Nanobody mutants against the C-P lyase protein PhnG

The target is PhnG from Thermodesulfobacteriota, a protein of the carbon-phosphorus lyase system with which bacteria draw phosphorus from phosphonates; the chain used here may be only one domain of it. The binder is a nanobody. Every structure and every outcome described here is a computer prediction, and no binding has been measured in an assay.

Target sequence: MSLNLDDIPTLVGQMEPAAIDRLLLELAATEEIEIIRTPRSGLVMMTCRDAFDCDFHLGEVLVSEAEVCCRGVHGYGMVPGDDPRRALARAVAEVIIAGDNQLLRQRLNRLAAEQRHLLEQQQRDAAELVARTKVRFDLMPGS

Starting nanobody sequence: QVQLQESGGGLVQPGGSLRLSCAASGTSVDDLLTGWYRQAPGKERELVASIRGNGKENYAESVEGRFTISRDNVKNTLYLQMNSLKPEDTAMYYCRDVLSLSWGQGTQVTVSS

Modelled complex:
Amino acid sequence: MSLNLDDIPTLVGQMEPAAIDRLLLELAATEEIEIIRTPRSGLVMMTCRDAFDCDFHLGEVLVSEAEVCCRGVHGYGMVPGDDPRRALARAVAEVIIAGDNQLLRQRLNRLAAEQRHLLEQQQRDAAELVARTKVRFDLMPGS
Amino acid sequence: QVQLQESGGGLVQPGGSLRLSCAASGTSVDDLLTGWYRQAPGKERELVASIRGNGKENYAESVEGRFTISRDNVKNTLYLQMNSLKPEDTAMYYCRDVLSLSWGQGTQVTVSS
Repeated sequence: MSLNLDDIPTLVGQMEPAAIDRLLLELAATEEIEIIRTPRSGLVMMTCRDAFDCDFHLGEVLVSEAEVCCRGVHGYGMVPGDDPRRALARAVAEVIIAGDNQLLRQRLNRLAAEQRHLLEQQQRDAAELVARTKVRFDLMPGS
Repeated sequence: QVQLQESGGGLVQPGGSLRLSCAASGTSVDDLLTGWYRQAPGKERELVASIRGNGKENYAESVEGRFTISRDNVKNTLYLQMNSLKPEDTAMYYCRDVLSLSWGQGTQVTVSS
């Protein structure tokens, strides 16, 4: 089975909270994944490098982070905002991608495929709803 | 430290019902990311049902419409009501808190005539 895992970080960032929870519930069923850094939120200093190759600070940004380990392989997740479960999901996905447990990799690939399909359907449904709304506005002038 | 204890399993005929309990201590069941899992002989452990803090329930396709997950904040307990049981529901059932990696010891459900 060909695995397509390149878009996992983007996908985890787009998933609904319920999908994040399902990912965690299904993938953390293995007894081999350990939590190294408990999922938590905190502030980090954002630094940018200007045209003179000097650092300057843009300010503090709220992020959430987590770290897990599976058979000596580490996964780390950092996501914007107060979303520790999404950070954990990112870390779990990363340790599975980096590891060699083929059953977990296949499960992650299936969950990812389901989420890609759901997001594509949501985009089609949203476009159809916008088209219907536009037609109703055209038919009901000045309502 | 979160601790979980399952109970309520047993032997039941096809079409029968059972109610499993998962008593939690060390935190409120509302704060858990938790669900019910089962493992049949020779198969991998699978998620059967889950419930979030906001009350949203999710079920595996094989049990939807027959099983109901719920919780009781007074007793600090997670429940799985299993109706219309089938032989393929035979398994060891576990509850788990994903965020603390806490498993219960399991409770056996056997469905046979």

Residues are numbered sequentially along each chain as shown, not by an antibody scheme. The target site is largely helical. Its centre is nonpolar, with L24, L25, A28 and A29, and charged residues surround it: D21, R22, E26 and R85, with R107 further off. A loop with T30, E31 and I33 leads into a strand with E34 and I35.

In the starting model, the nanobody's L33 (CDR1) lies against the target's D21, L24, L25 and R85, while V98 (CDR3) covers L24 and L25. R52 (CDR2) forms a salt bridge with D21 but also sits near R85, which carries the same charge. R96 (CDR3) hydrogen-bonds to the backbone of A28, and L101 (CDR3) rests on I35. From the framework, Y37 reaches the L25 backbone and A29, L47 touches L25, W103 touches A29, E44 pairs with R107, and R45 pairs with E31. This design is the first incumbent.

1. The first mutant is T34→H/V98→L, with one mutation in CDR1 and one in CDR3. The modelled interface deteriorates, and the incumbent stays. In the incumbent, T34 only grazes the target's L25, while V98 is buried against L24 and L25. The model finds no placement for H34 or L98 that can be trusted, so the new contacts cannot be read. Leucine is larger than valine, so crowding at 98 is possible, but the two mutations are not separated.

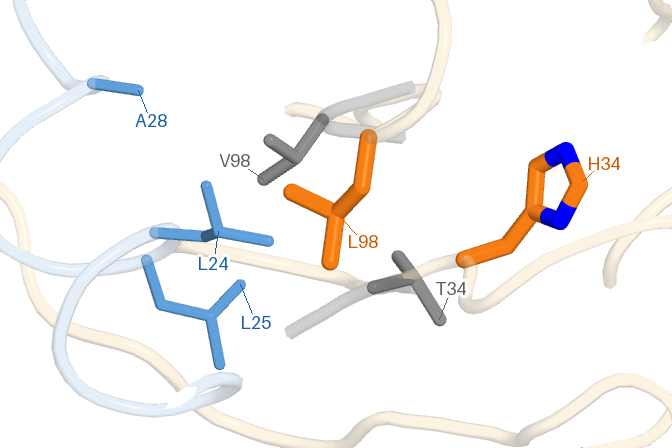
Close-up of T34→H and V98→L near the target's L24, L25 and A28, with old side chains gray, new ones orange and target residues blue. Each close-up shows one of several predicted models, with close polar atoms joined by dashes; the text goes by what most predictions agree on, which may be fewer bonds.

2. R52→L replaces a charged CDR2 side chain with a nonpolar one. The modelled interface improves greatly, and L52 is carried forward. R52 has a salt bridge with the target's D21, but the positive charge of R85 is close by. L52 gives up the salt bridge and makes only light contact with A18, D21, R22 and L25, while the neighbouring G53 gains a hydrogen bond from its backbone to D21. Relief from the repulsion near R85 may help, though these modest contacts do not fully explain so large a gain.

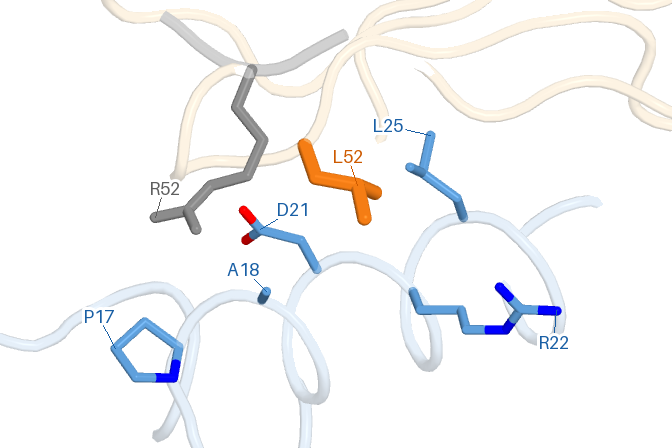
Close-up of R52→L, with the target's P17, A18, D21, R22 and L25.

3. G53→S/L101→Q changes one residue in CDR2 and one in CDR3. The modelled interface improves again, and both mutations join the incumbent. S53 keeps the backbone hydrogen bond to the target's D21 and adds one from its side chain. L101 lies against E34 and I35; Q101 stays against both, and its side chain also hydrogen-bonds to the backbones of I33 and I35. Elsewhere L47 reaches E26, L52 settles against A18 and N58 against R22, while W103 leaves A29. Both new side chains are polar, which probably suits these added hydrogen bonds, but the gain cannot be divided between them.

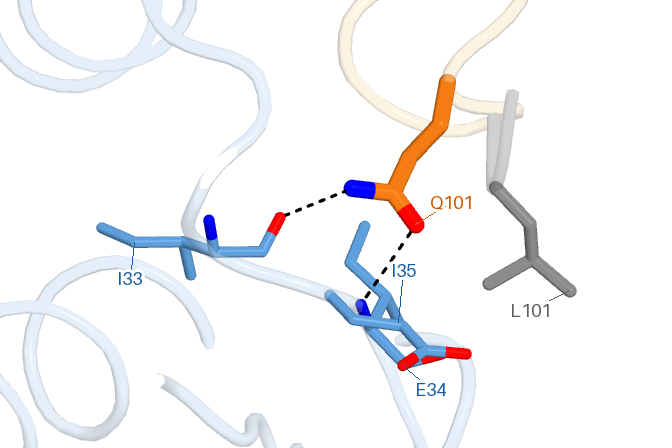
Close-up of L101→Q, with the target's I33, E34 and I35.

4. T34→I puts a nonpolar side chain at a CDR1 position on the edge of the contact area. The modelled interface holds level, and the incumbent keeps T34. Like T34, I34 only brushes the target's L25. Nearby, R96 trades its hydrogen bonds to the backbones of A28 and T30 for one to the backbone of A29, which it also touches, and V98 loses A28. The two side chains are similar in size, which may be why the exchange matters so little.

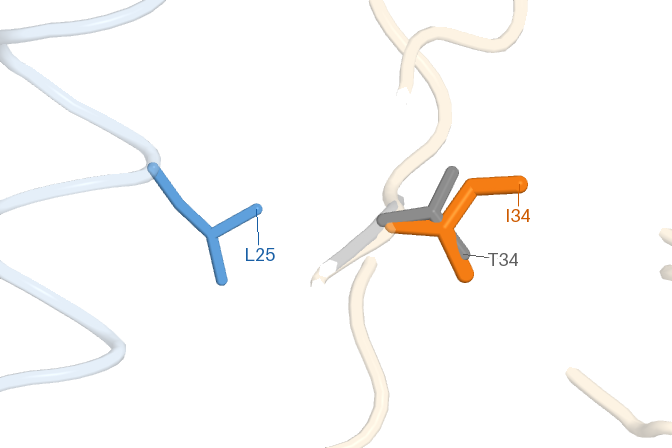
Close-up of T34→I, with the target's L25.

5. D30→E lengthens an acidic side chain in CDR1. The modelled interface is essentially unchanged, and D30 stays. Neither residue has a lasting contact with the target. The charge is also the same, so a neutral result is what one would expect here.

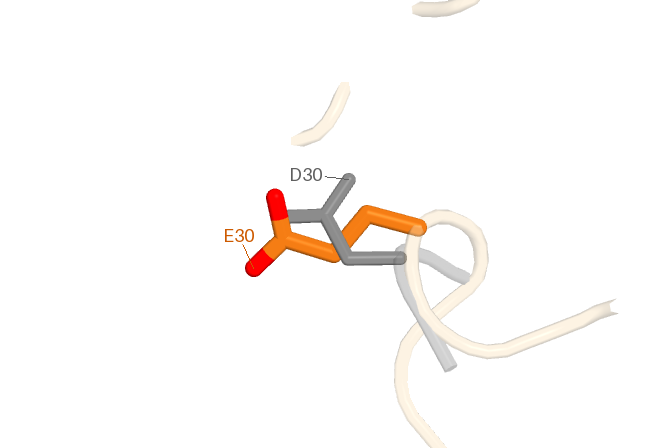
Close-up of D30→E, with no target residue close enough to be drawn.

6. L33→T/G35→F makes one CDR1 residue smaller and another much larger. The modelled interface deteriorates sharply, and neither mutation is kept. L33 spans the target's D21, L24, L25 and R85, whereas G35 lightly touches L25. Neither T33 nor F35 has a reliable modelled position. Threonine is smaller and more polar than leucine, so it may cover the two target leucines poorly, but the added bulk at 35 could equally be at fault.

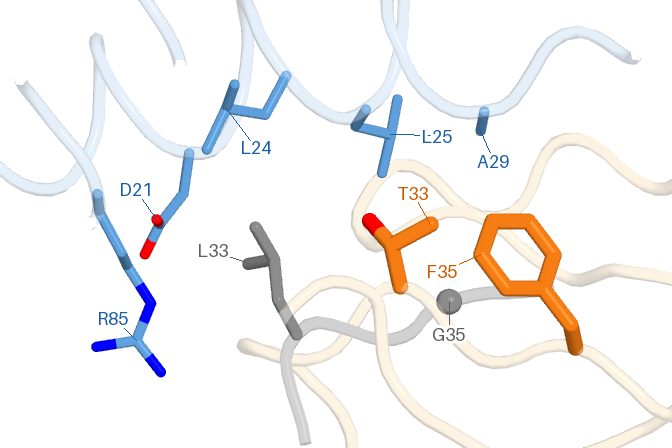
Close-up of L33→T and G35→F, with the target's D21, L24, L25, A29 and R85.

7. L33→F/N58→G pairs an aromatic residue in CDR1 with the removal of a side chain in CDR2. The modelled interface stays about where it was, so the incumbent remains. F33 touches the same four target residues as L33: D21, L24, L25 and R85. G58 loses the contact that N58 has with R22. L99 gains P39 and W103 gains A29, while V98 loses L24. Phenylalanine is also large and nonpolar, which probably lets it stand in for leucine.

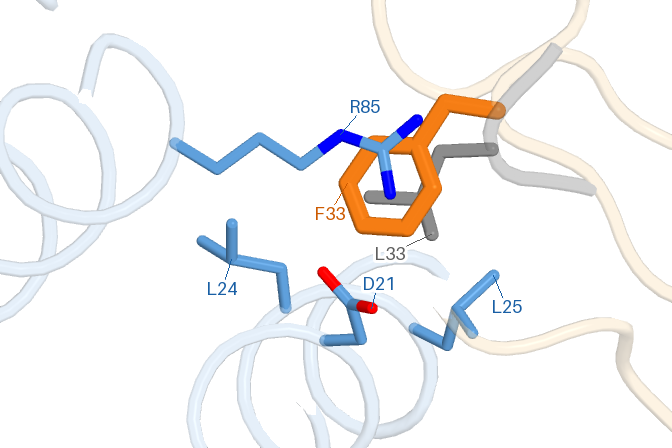
Close-up of L33→F, with the target's D21, L24, L25 and R85.

8. L33→P/S50→G/N54→S/R96→S alters CDR1, CDR2 and CDR3 together. The modelled interface deteriorates sharply, and all four mutations are dropped. P33 loses the target's R85, G50 has only a faint touch on L25 where S50 rests against it, and S54 gives up A18 for a glancing contact with D21. R96's hydrogen bonds to the backbones of A28 and T30 disappear with S96, probably because serine is much shorter. L47 also leaves E26, and V98 leaves L25. New contacts from L52 to D21, S53 to R85 and W103 to A29 do not make up for this, and no single mutation can be blamed.

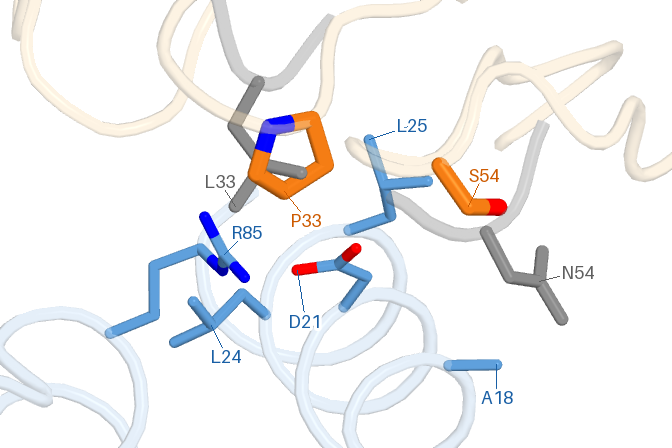
Close-up of L33→P and N54→S, with the target's A18, D21, L24, L25 and R85.

9. S50→R/N58→G places a long basic side chain in CDR2 and removes another side chain nearby. The modelled interface deteriorates sharply, and the incumbent stays. R50 still lies against the target's L25, as S50 does, but now sits close to the like-charged R22. G58 loses its contact with R22, L33 loses R85, N54 loses A18, and R96 swaps the T30 backbone for that of A29. Since N58→G was tolerated alongside L33→F, charge repulsion from R50 is the likelier cause, though it is not isolated.

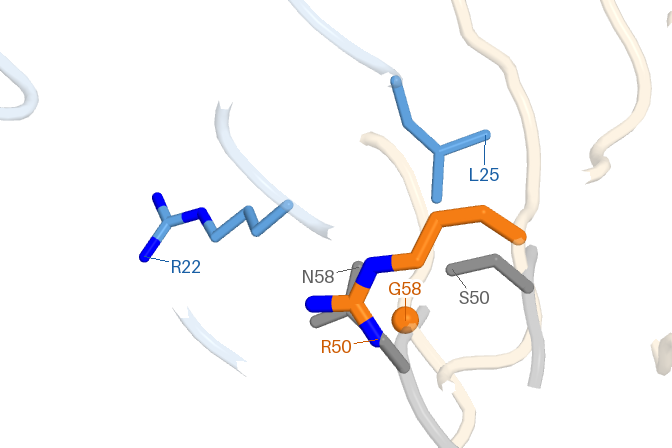
Close-up of S50→R and N58→G, with the target's R22 and L25.

10. L32→M exchanges one nonpolar CDR1 side chain for another. The modelled interface neither gains nor loses appreciably, and L32 remains. Both residues make only a slight contact with the target's R85, and the one other change is that V98 no longer touches L24. Similar size and polarity probably account for the flat result.

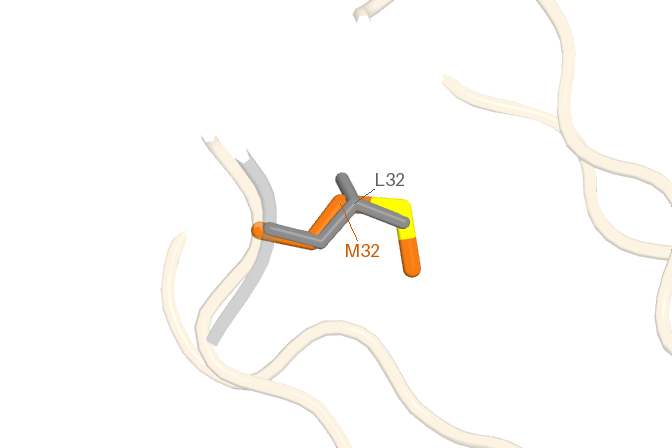
Close-up of L32→M, with no target residue close enough to be drawn.

11. L32→M/T34→I/E57→L/N58→D combines two CDR1 mutations with two in CDR2. The modelled interface improves, and all four become part of the incumbent. M32 and I34 keep the faint contacts of their predecessors with the target's R85 and L25, and position 57 has no lasting contact before or after. The visible change is at 58, where N58 rests against R22 and D58 forms a salt bridge with it. Opposite charges probably favour this swap. L32→M and T34→I were each neutral alone, but E57→L has not been tested separately, so the credit remains shared.

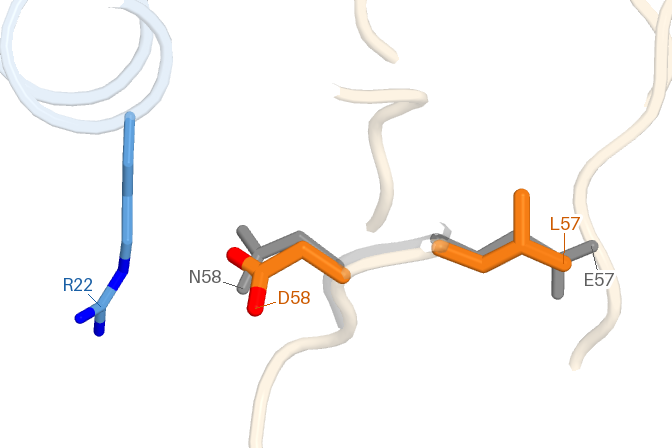
Close-up of N58→D and E57→L, with the target's R22.

12. L33→W/D58→G brings a larger aromatic residue into CDR1 and takes the acid out of CDR2. The modelled interface deteriorates, and L33 and D58 stay. W33 keeps the target's D21, L24 and R85 and adds L88, but loses L25. G58 has no charge with which to pair with R22, a likely part of the cost. S50 also loses L25, V98 loses L24, and R96 loses the T30 backbone, while L99 gains P39. The two mutations cannot be told apart.

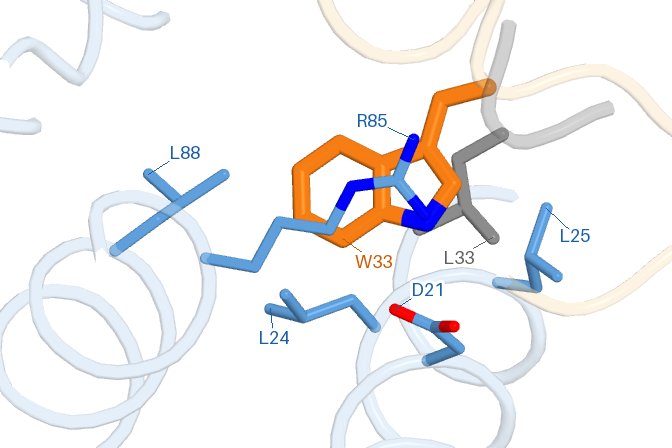
Close-up of L33→W, with the target's D21, L24, L25, R85 and L88.

13. D30→E/G55→D changes one residue in CDR1 and one in CDR2. The modelled interface is again much the same, and the incumbent is retained. None of the old or new side chains keeps a contact with the target. Distance from the target probably explains why even an added negative charge at 55 has little effect.

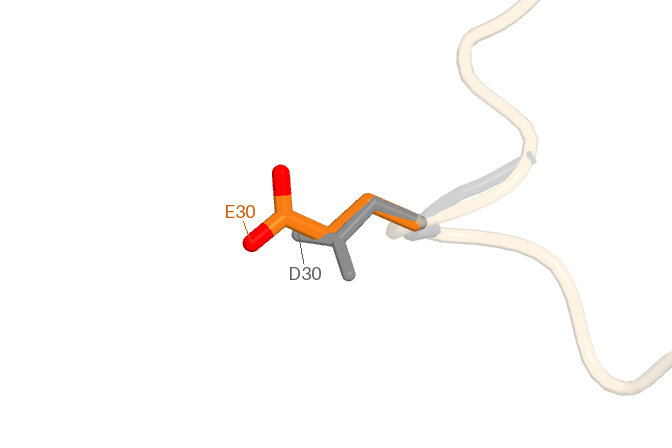
Close-up of D30→E, with no target residue close enough to be drawn.

14. L33→Q/I34→E/R96→K/L99→E introduces polar or charged residues in CDR1 and CDR3. The modelled interface deteriorates sharply, and none of the four is kept. This happens despite new bonds: Q33 hydrogen-bonds to the target's D21, both side chain and backbone, while still touching L24, L25 and R85, and E99 forms a salt bridge with R85. E34 grazes L25 as I34 does. K96 keeps the A28 backbone but loses that of T30. Polar groups beside the target's leucines may cost more than the new bonds return, but the four effects remain entangled.

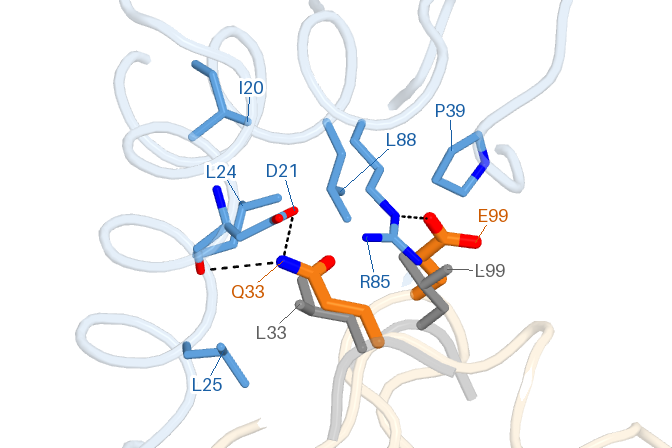
Close-up of L33→Q and L99→E, with the target's I20, D21, L24, L25, P39, R85 and L88.

15. G35→R/S50→T/S53→T/D58→S makes one large change in CDR1 and three smaller ones in CDR2. The modelled interface deteriorates sharply, and the incumbent is unchanged. It has G35 lightly on the target's L25, S50 against L25, S53 hydrogen-bonded to D21 and D58 paired with R22. The mutant has no dependable placement, so the fate of these contacts is unknown. Arginine is far bulkier than glycine and may not fit at 35, but this mutant alone cannot show that.

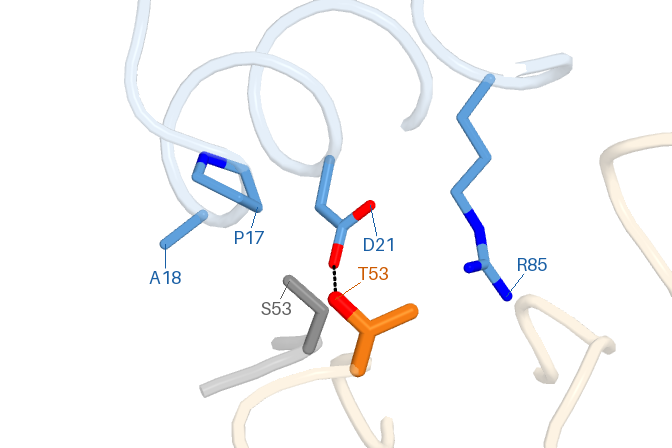
Close-up of S53→T, with the target's P17, A18, D21 and R85.

16. G35→R now stands alone in CDR1. The modelled interface deteriorates sharply, and G35 stays. This single mutation is therefore enough to spoil the prediction. G35 makes only a light contact with the target's L25, and R35 has no placement firm enough to interpret. The cause is thus not visible in the contacts, although the size of arginine is a reasonable suspect.

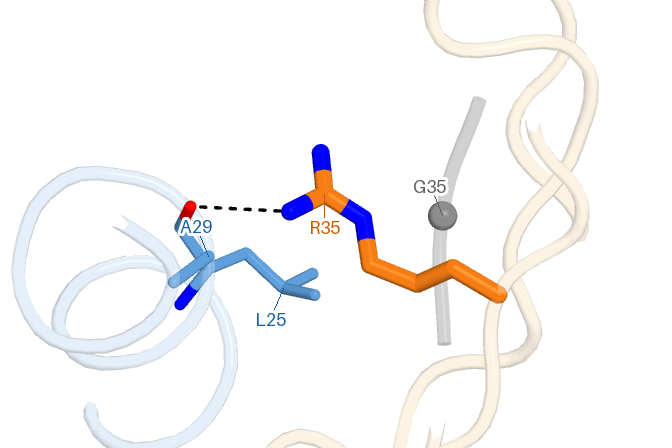
Close-up of G35→R, with the target's L25 and A29.

17. S50→T/V98→E makes a small change in CDR2 and puts an acid in CDR3. The modelled interface deteriorates, and both mutations are discarded. T50 still rests on the target's L25. V98 covers L24, L25 and A28, whereas E98 keeps only L25. Y37 loses both the L25 backbone and A29, and L33 loses R85. M32 gains a backbone hydrogen bond to R85 and L99 touches R85, but K56 comes near the like-charged R22. A charged side chain probably suits this nonpolar patch poorly, although S50→T is not ruled out as a contributor.

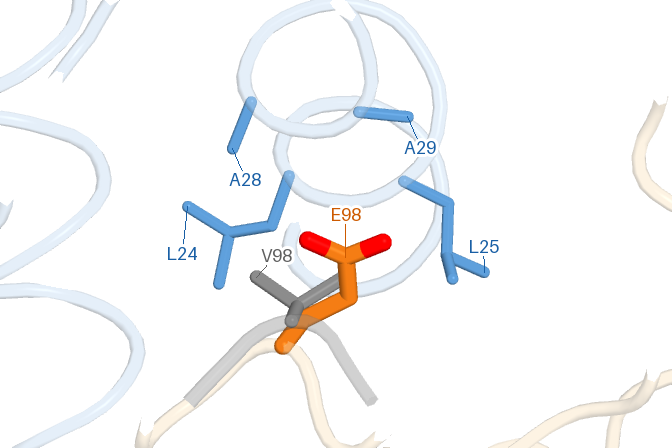
Close-up of V98→E, with the target's L24, L25, A28 and A29.

18. L52→V trims a nonpolar CDR2 side chain. The modelled interface shows no real change, and L52 is retained. V52 rests against the target's A18 and D21 just as L52 does. Nearby, K56 approaches R22, and D58 lies against R22. Valine is a little smaller but equally nonpolar, which probably explains the tie.

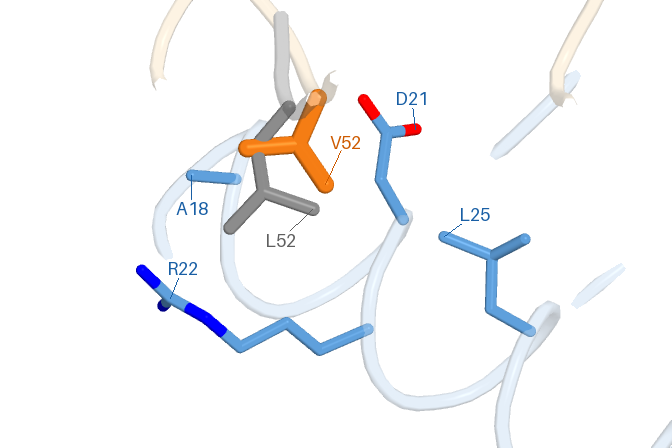
Close-up of L52→V, with the target's A18, D21, R22 and L25.

The best design overall is the incumbent established by the eleventh mutant. It carries L32→M, T34→I, R52→L, G53→S, E57→L, N58→D and L101→Q, and its predicted interface is far better than that of the starting nanobody.

Final nanobody sequence: QVQLQESGGGLVQPGGSLRLSCAASGTSVDDMLIGWYRQAPGKERELVASILSNGKLDYAESVEGRFTISRDNVKNTLYLQMNSLKPEDTAMYYCRDVLSQSWGQGTQVTVSS

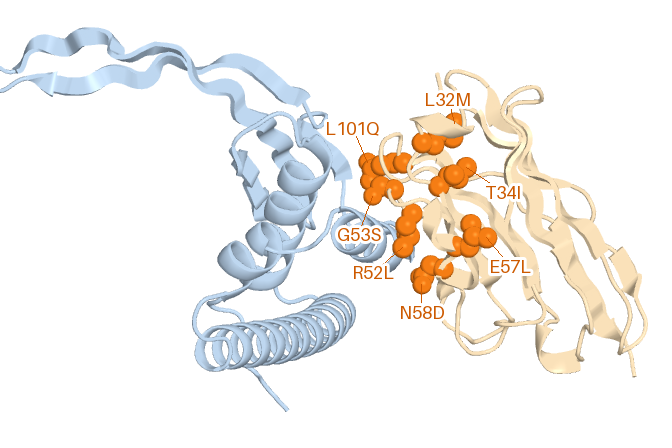
The whole final complex, with the target in pale blue, the binder in pale orange and the side chains that differ from the start as orange spheres.

What this target wants, as far as the predictions show, is a nonpolar centre with well-placed polar contacts around it. At 33, which faces the target's L24 and L25 between D21 and R85, they favor a large nonpolar side chain: leucine serves, and phenylalanine holds level. Threonine, proline, tryptophan and glutamine all appear in worse mutants, but always with other mutations. At 98, valine suits the patch of L24, L25 and A28; leucine and glutamate each belong to a losing pair. Glycine at 35 is the clearest requirement, since arginine there is harmful by itself.

Around this centre, position 52 favors leucine or valine over arginine, and serine at 53 offers hydrogen bonds to D21. Glutamine at 101 can bond to the backbones of I33 and I35, though its benefit was seen only together with S53. Aspartate at 58 matches the charge of R22; it looks helpful rather than essential, because glycine was once tolerated there. Arginine at 96 reaches the backbones of A28 and T30, and both serine and lysine occur only in much worse combinations. Position 50 is best left as serine: glycine, arginine and threonine all come with losses, none of them isolated.

The predictions advise against extra positive charge near R22 and R85, bulk at 35, and polar groups facing the leucines unless they bring a clear return. Positions 30, 32 and 34 accept conservative changes but offer little alone. The framework contacts from Y37, E44, R45, L47 and W103 were never varied, so their importance remains untested.